Q: Here are two chains. The first is the target, tumor necrosis factor receptor superfamily member 5, better known as CD40, in a version from birds (Neognathae); the second is a 65-residue minibinder that serves as the first baseline.
Target: MTNCKLSLQITLPCESEQHYEYSGRCCTKCEPGKYMSARCTGTSDSVCQPCGPNEYMDVWNEEDKCLLHKICDQGKALREVNPGNSTFQRQCACTVGYHWNEDCDCCQRNTMCAPGFGAEHPGKIQKKRGYTK
Starting binder: QKQTELDEKKKEFEEFIEALKTKNMKKFSKQQKRRILYKMQRFARKNGLGGPNEIEKIYKKLMKQ

A model of the two together, with the target as the first chain:
């Protein structure tokens, strides 16, 4: 008479971008701006914690840490044009007087005249001109 | 000894990158691509192989293939 408790749990696989399968269960991922500090258990859903300072996560995720924001390195002529937040990455752009060059993946100084001196010190050979964004 | 371990981690990272070059990135979801970026950034951070800027540069090239 006893043990007639059969529970058929056959929701396989998880069908949503917001869920993941763990130990035969369909559990909730962490929303953007958070990371997963603990996976679900038989009695509780995932534990999510906010990203730390200078970190972000822009997708539903099951990661155990957030991504670091990129650095707008002033020494490479980059400046911050959008600080970002916990849900999207910081945006950098070349500072005034520079343009982005895809070949070097860097900022290059704009040329003010066809071959010749710039505004400050002489002695350099011609430079490429143009905008790349 | 410390240099040898660094060289091994660098090789492991480069092998991971090379394996990704054979994949069709158009078949990957945004979440899957972010998981790749996460793995790259975390491994590089743990092993001193580069910061977020260097990792983003590599990632962008991989995602364009």
């Amino acid at each position: 008479m006893t043990n007639c408790k059969l529970s058929l749990q056959i929701t396989l696989p998880c069908e949503s971008e917001q869920h993941y399968e763990y130990s035969g269960r369909c559990c909730t991922k962490c929303e953007p701006g958070k990371y997963m500090s603990a996976r679900c258990t038989g009695t509780s859903d995932s534990v999510c914690q906010p990203c730390g300072p200078n970190e972000y996560m822009d997708v539903w995720n099951e990661e155990d840490k957030c991504l670091l924001h990129k650095i707008c390195d002033q020494g490479k002529a980059l400046r911050e044009v959008n600080p970002g937040n916990s849900t999207f990455q910081r945006q950098c752009a070349c500072t005034v007087g520079y343009h982005w060059n895809e070949d070097c993946d860097c900022c290059q100084r704009n040329t003010m005249c066809a071959p010749g001196f710039g505004a400050e010190h002489p002695g350099k050979i011609q430079k490429k001109r143009g905008y790349t964004k | 000894q410390k240099q040898t371990e660094l060289d091994e981690k660098k090789k492991e990272f480069e092998e991971f990158i090379e394996a990704l070059k054979t994949k069709n990135m158009k078949k990957f979801s945004k979440q899957q691509k972010r998981r790749i970026l996460y793995k790259m950034q975390r491994f590089a951070r743990k092993n001193g192989l580069g910061g977020p800027n260097e990792i983003e540069k590599i990632y962008k090239k991989l995602m364009k293939q």
How does the binder sit on the receptor?

A: It is a small bundle of three helices, and two of them do the touching. Helix 2 carries K30, Q31, R34, R35, L37, Y38, Q41, R42 and R45 along a loop-rich stretch of the target, from V59 to L68, with E17 and K29 alongside. Its arginines pair with target acids: R34 with D58, R35 with E63, R42 with D64. Helix 3 adds P52, N53, E56 and K57, which reach target residues H69, K70, I71 and D105. Helix 1 lies largely away from the receptor. All of this, poses and outcomes alike, is computed: a model's interface score stands in for binding, and nothing here is a laboratory measurement.

Q: Take the first step, K30N+R34Y, both on helix 2. True or false: it would cost the binder some of its binding to the target.

A: True, and the predicted loss is large, so the baseline stays. In the baseline, K30 rests on the target's V59, while R34 covers D58 and V59 and forms a salt bridge with D58. The double mutant has no pose reliable enough to read. A likely factor is charge: neither asparagine nor tyrosine can replace a positive partner for D58. The two mutations can't be separated.

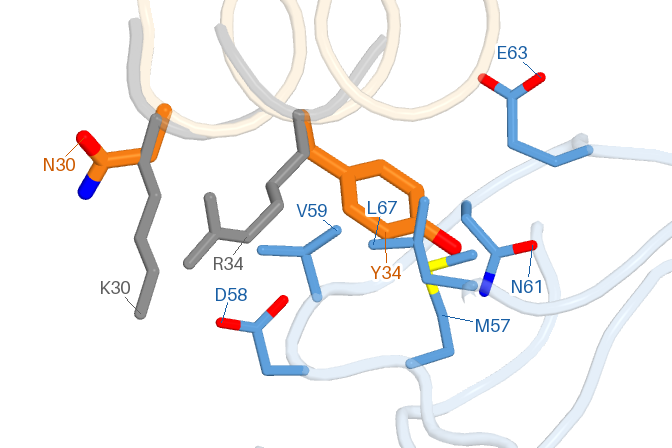
Close-up of K30N+R34Y laid onto the earlier design's pose, with old side chains gray, new ones orange and target residues blue, including D58, V59 and E63. Throughout, dashed lines are the polar contacts of just the one model drawn; only those that persist from model to model count as bonds in the text.

Q: Next is K60R, on helix 3. How does it alter the way the binder recognises the target?

A: Predicted recognition is essentially unchanged, and the baseline is kept as it was. Neither K60 nor R60 holds a steady contact with the receptor here, and the positive charge is preserved, which probably explains the small effect. K30 does pick up a salt bridge with the target's D58 in this model, but without a visible gain overall.

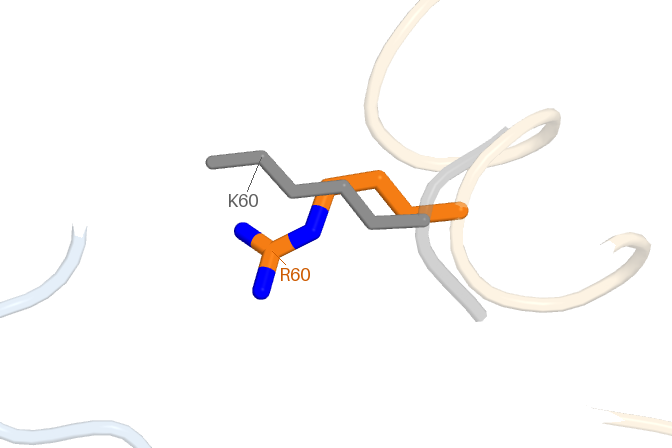
Close-up of K60R, with no target residue near enough to be drawn.

Q: Choose one label for R34V+R35M, two neighbours on helix 2: beneficial, detrimental or neutral.

A: Detrimental, by a wide margin in the prediction; the baseline holds. The original arginines each have an acidic partner on the target, D58 for R34 and E63 for R35. Valine and methionine are uncharged, so both salt bridges become impossible, which plausibly accounts for the loss. The variant's own pose is too uncertain to show what replaces them.

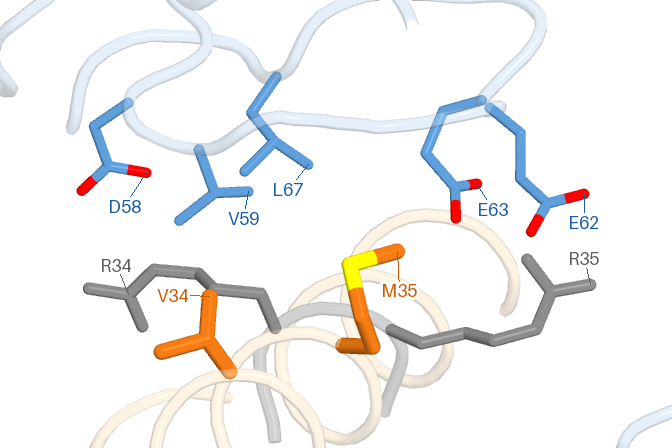
Close-up of R34V+R35M near target residues D58, V59, E62, E63 and L67.

Q: How's binding affected by A19E, on helix 1?

A: It isn't, really: the predicted change is negligible, and the mutation isn't carried forward. A19 has no steady contact with the target. E19 reaches far enough to lie against the target's L8, but a charged side chain beside a greasy leucine probably has little to offer.

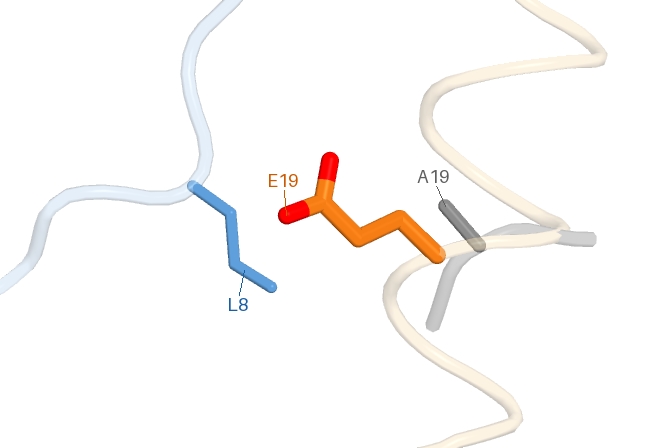
Close-up of A19E beside target residue L8.

Q: What consequence does R34I+R35N have for the binding of the binder to the target?

A: Binding is predicted to become much weaker, so the baseline remains. The positions are again those facing D58 and E63 on the target, and no dependable pose emerges for the variant. Isoleucine is greasy and asparagine is polar but neutral; neither supplies the positive charge that those acids appear to favor. How much each mutation contributes is unknown.

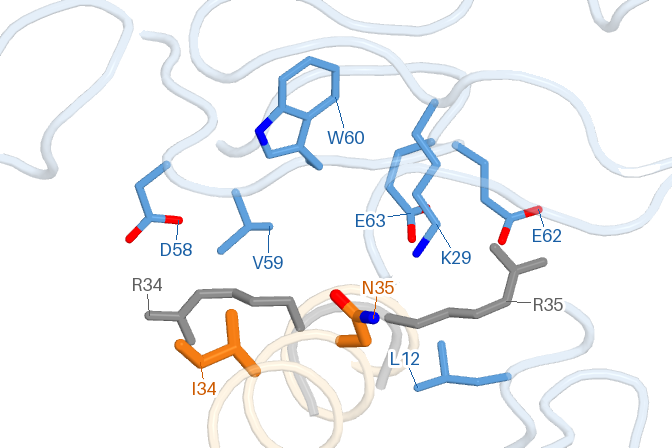
Close-up of R34I+R35N near target residues including K29, D58, V59, E62 and E63.

Q: Now R34K+Q41E, also on helix 2. Is the interaction with the target likely to be reinforced?

A: No, it is likely undermined: the prediction is plainly worse, and the baseline stands. R34 loses its arginine but keeps a positive charge. Q41 normally lies on the target's L67 and L68 and hydrogen-bonds to the backbone of L68; glutamate puts a negative charge there instead. The new contacts can't be read with confidence, so they don't show which mutation does the harm.

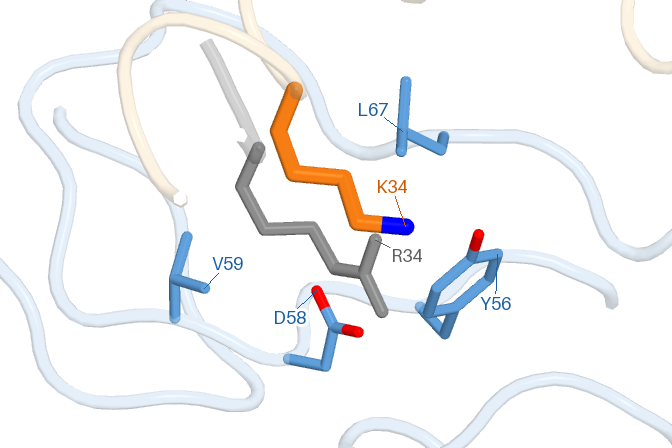
Close-up of the R34K part of the step, near target residues Y56, D58, V59 and L67.

Q: True or false: R42H+N53Y, one mutation on helix 2 and one on helix 3, would cost the binder some of its binding.

A: True; a large loss is predicted, and the baseline is unchanged. R42 begins in a salt bridge with the target's D64, while N53 sits on K70 and I71 and hydrogen-bonds to the backbone of I71. Histidine is a weaker, less dependable positive charge, and tyrosine is much bulkier than asparagine. Either could be disruptive, but the pose is too unsure to apportion blame.

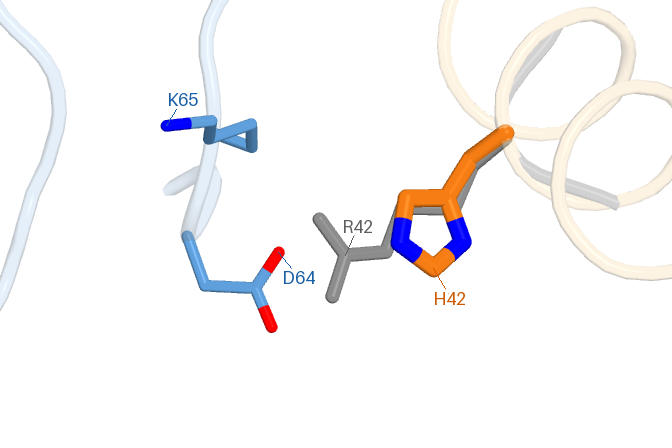
Close-up of the R42H part of the step, laid onto the earlier design's pose near target residues D64 and K65.

Q: How does E56D+K60R, both on helix 3, alter the way the binder recognises the target?

A: Recognition is predicted to improve, and this pair becomes the new baseline. E56 gives up a salt bridge with the target's K70, and the shorter D56 only grazes K70 and Q89. In return, R60 now forms a salt bridge with D105. Two more appear elsewhere: K30 with D58 and K64 with E102. The extra charge pairing is a reasonable explanation. K60R alone made almost no difference, so the gain belongs to the pair, or to E56D, which isn't tested by itself.

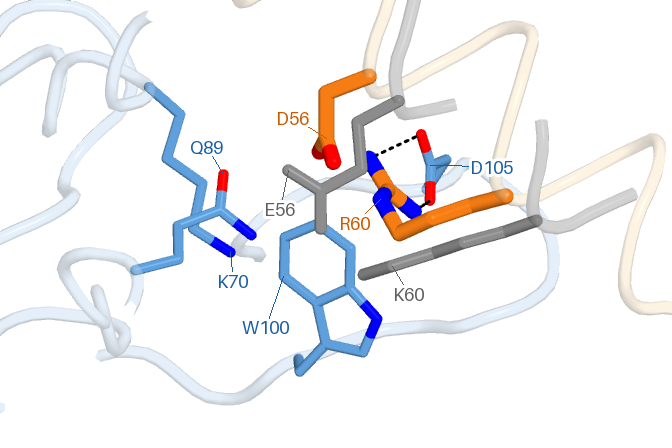
Close-up of E56D+K60R near target residues K70, Q89, W100 and D105.

Q: On that new baseline, choose one label for Q31S+P52A: beneficial, detrimental or neutral.

A: Detrimental, with a large predicted drop; the baseline is kept. Q31, on helix 2, hydrogen-bonds to K29 and to the backbone of E17 and W60, and also lies against V59. P52, at the start of helix 3, touches L68. Serine is probably too short to span what glutamine spans, and alanine offers less surface than proline. The mutations aren't separated, and the variant's pose is unreliable.

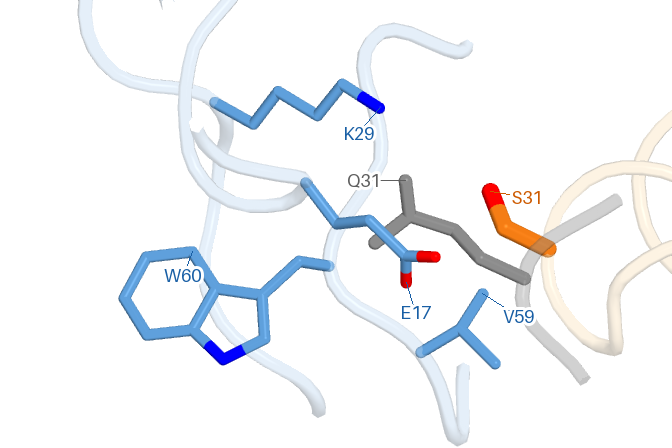
Close-up of the Q31S part of the step, near target residues E17, K29, V59 and W60.

Q: How's binding affected by R45E, near the end of helix 2?

A: Positively, according to the prediction, and E45 joins the baseline. R45 lay against the target's L68; E45 has no steady contact at all. Meanwhile R42 settles against K65. Since this is a single mutation, the gain is its own. The likeliest reason is charge: a negative side chain should be more welcome than a positive one in the neighbourhood of K65, even without touching it.

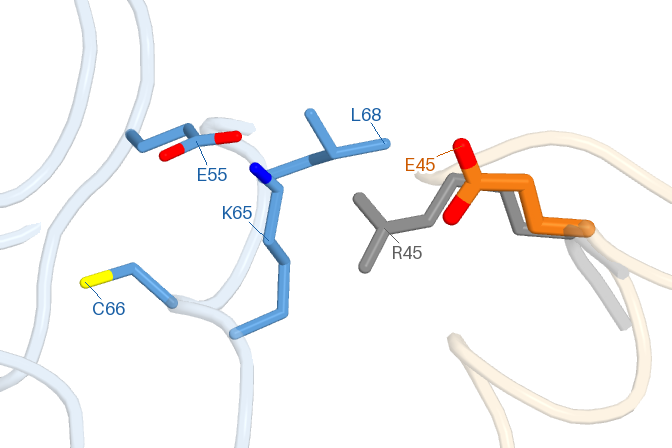
Close-up of R45E near target residues E55, K65, C66 and L68.

Q: What consequence does Y59H, on helix 3, have for binding?

A: Binding is predicted to become far weaker, so Y59 stays in the baseline. The contacts don't explain this, because Y59 has no steady contact with the receptor to lose. It may instead support the binder's own packing, where a smaller, more polar histidine would be a poor substitute, but that is only an inference.

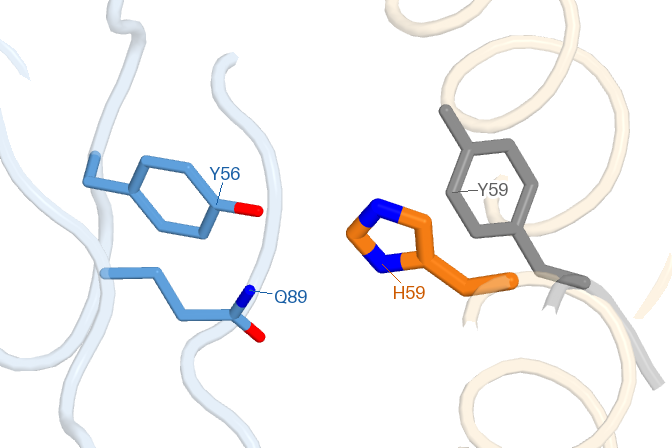
Close-up of Y59H laid onto the earlier design's pose, near target residues Y56 and Q89.

Q: Is the interaction likely to be reinforced by S29Y+R35T, the first in the loop before helix 2 and the second on the helix?

A: No, it is likely undermined, and heavily; the baseline stays put. S29 only grazes the target's E17, and Y29 finds nothing steady. R35 forms salt bridges with both E62 and E63, whereas T35 manages just a hydrogen bond to E63. K64 also loses its salt bridge with E102. Losing a positive charge between two acids is the plainest candidate, though S29Y came along with it.

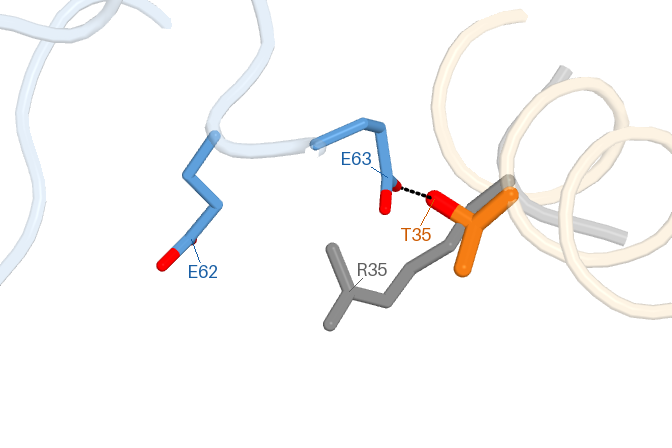
Close-up of the R35T part of the step, near target residues E62 and E63.

Q: True or false: R42H+R60K would cost the binder some of its binding.

A: True, with a large predicted loss, and the baseline holds. On helix 2, R42 rests on the target's K65, and H42 has no steady contact. On helix 3, R60 loses its salt bridge with D105, and K60 ends up near K70, positive beside positive. K57 also leaves D105 and comes close to K76, another like charge. Poorer charge matching probably contributes, but the shares of the two mutations stay unknown.

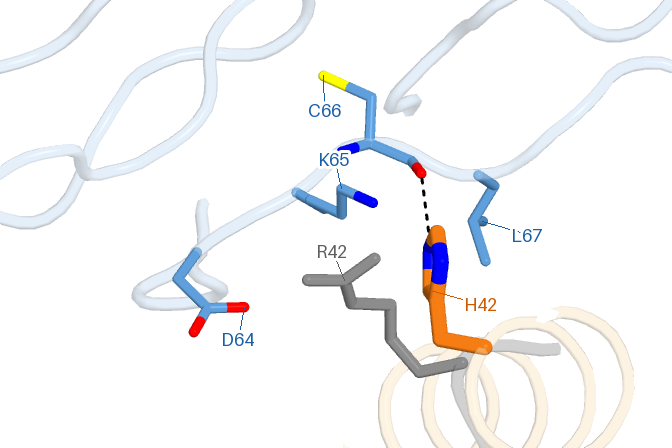
Close-up of the R42H part of the step, near target residues D64, K65, C66 and L67.

Q: How does Y38F+D56E, on helices 2 and 3, alter recognition of the target?

A: Recognition is predicted to worsen, so the baseline doesn't move. F38 still covers the target's E63, K65 and L67 but lacks the hydroxyl, and with it the hydrogen bond to D64. E56 merely brushes Q89, and Q31 loses its hydrogen bond to the backbone of W60. These changes are modest, and they don't settle which mutation is responsible.

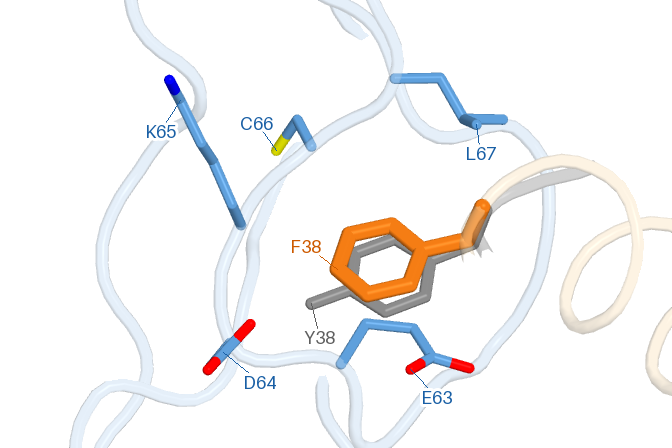
Close-up of the Y38F part of the step, near target residues E63, D64, K65, C66 and L67.

Q: Choose one label for N53D+R60K, both on helix 3: beneficial, detrimental or neutral.

A: Detrimental, and strongly so in the prediction; the baseline remains. D53 still touches the target's I71 but loses the hydrogen bond to its backbone and comes near D73, negative beside negative. K60 gives up D105 and again sits near K70. D56 does gain a salt bridge with K70, but that evidently doesn't compensate. Repulsion at both mutated sites is a plausible cause, with the balance between them unresolved.

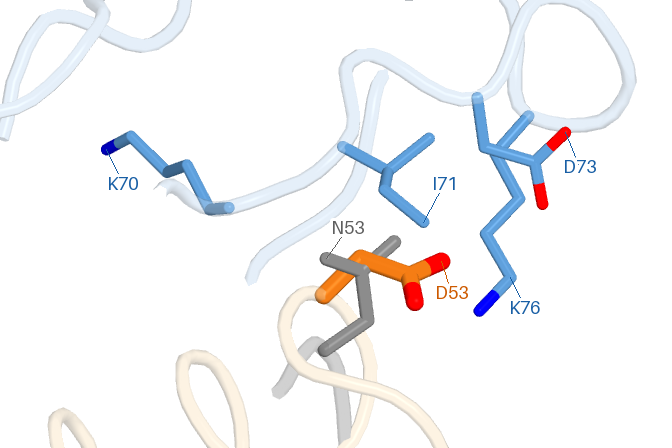
Close-up of the N53D part of the step, near target residues K70, I71, D73 and K76.

Q: How's binding affected by E14D+R34A, on helices 1 and 2?

A: Negatively, with a large predicted loss, and the baseline is retained. Position 14 has no steady contact before or after. A34 still touches the target's V59, but the salt bridge between R34 and D58 is gone, and so is the one between K30 and D58. Removing a long, charged side chain is the more likely cause, although E14D isn't ruled out.

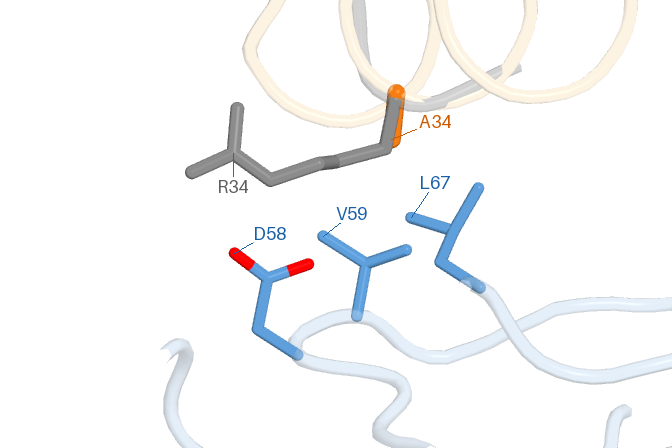
Close-up of the R34A part of the step, near target residues D58, V59 and L67.

Q: What consequence does E15A+Y38L, on helices 1 and 2, have for binding?

A: Binding is predicted to become stronger, and both mutations enter the baseline. Position 15 touches nothing steadily in either form. L38 covers the same target residues as Y38, namely E63, K65 and L67, but without the hydrogen bond to D64. R34 now also reaches L67, while Q41 lets go of it. A greasy leucine may simply suit L67, but the pair was tested together, so the credit is shared.

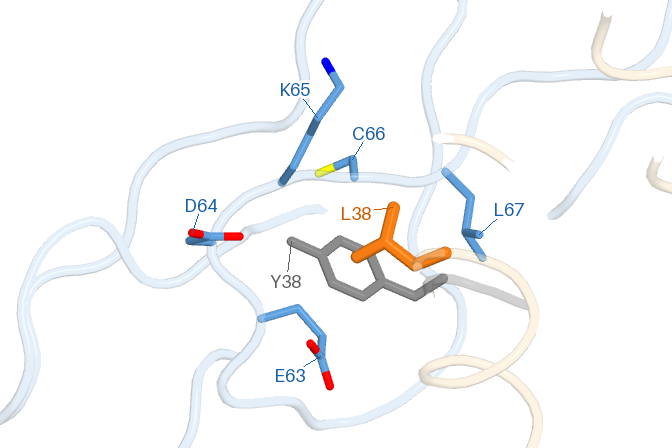
Close-up of the Y38L part of the step, near target residues E63, D64, K65, C66 and L67.

Q: Is the interaction likely to be reinforced by F28Y+R34A, the first in the loop before helix 2 and the second on the helix?

A: No, it is likely undermined, and the baseline is unchanged. Position 28 has no steady contact in either form. R34 covers the target's D58, V59 and L67 and pairs with D58; A34 only skims V59 and L67, and K30 loses D58 as well. The missing size and charge at position 34 are the probable reason, with some doubt left by F28Y.

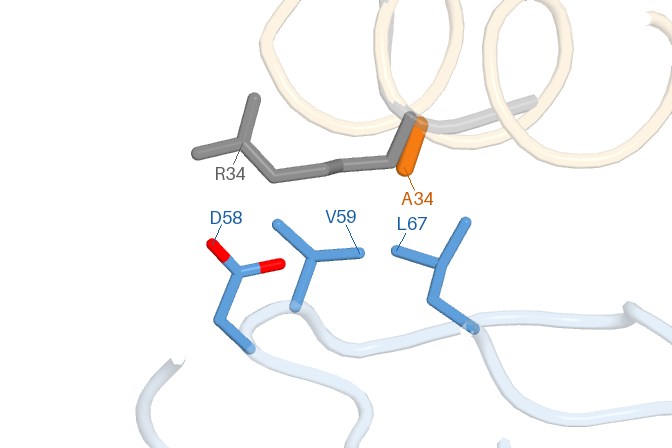
Close-up of the R34A part of the step, near target residues D58, V59 and L67.

Q: True or false: Q31K+E45R, both on helix 2, would cost the binder some of its binding.

A: True; the predicted loss is large, and the baseline stands. K31 gains a salt bridge with the target's E62, but it sits near K29, a like charge, and loses Q31's hydrogen bonds to K29 and to the backbone of E17 and W60. R45 touches L68 yet lies close to K65, positive beside positive. K64 also loses E102. Repulsion at both sites fits the result, though not which matters more.

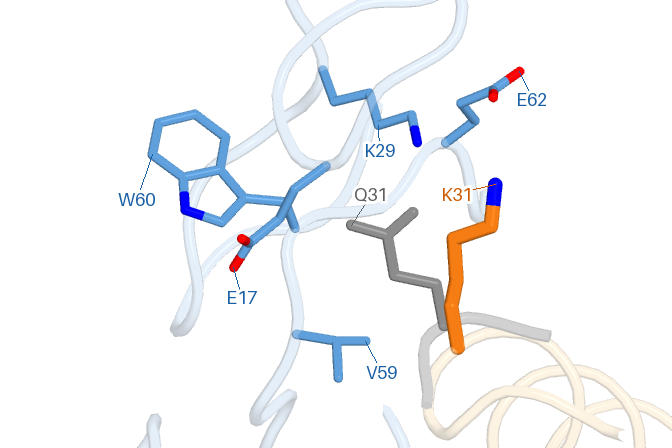
Close-up of the Q31K part of the step, near target residues E17, K29, V59, W60 and E62.

Q: Which design is the overall best, then?

A: The last baseline, which carries E15A, Y38L, R45E, E56D and K60R. It is predicted to bind far better than the starting design, and its modelled interface is confident, but whether it really binds is unknown.
Final binder: QKQTELDEKKKEFEAFIEALKTKNMKKFSKQQKRRILLKMQRFAEKNGLGGPNEIDKIYRKLMKQ

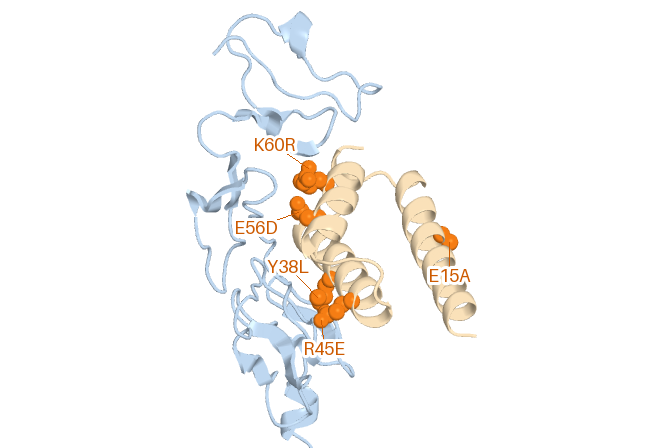
The whole final complex, with the target pale blue, the binder pale orange and the side chains that differ from the start shown as orange spheres.

Q: What does this target want from a binder?

A: The predictions favor positive side chains on helix 2 facing the target's acids. Arginine is the best choice seen at 34, against D58: tyrosine, valine, isoleucine, lysine and alanine all appear in losing steps, though always with a partner mutation. Arginine also looks right at 35, against E62 and E63, and at 42, by D64, with the same caveat.

Between those charges, the predictions favor a polar side chain long enough to hydrogen-bond at 31, where both serine and lysine came in losing pairs, and they accept a greasy leucine at 38, over L67. On helix 3, N53 suits I71, and R60 suits D105 in the company of D56; K60R by itself did little. Y59 is worth keeping despite touching nothing.

What to avoid is mostly like charge: positive groups crowding K29, K65 or K70, and a negative one near D73. R45E is the clearest case, since it helped alone, without any direct contact. Where mutations came in pairs, these lessons remain inferences.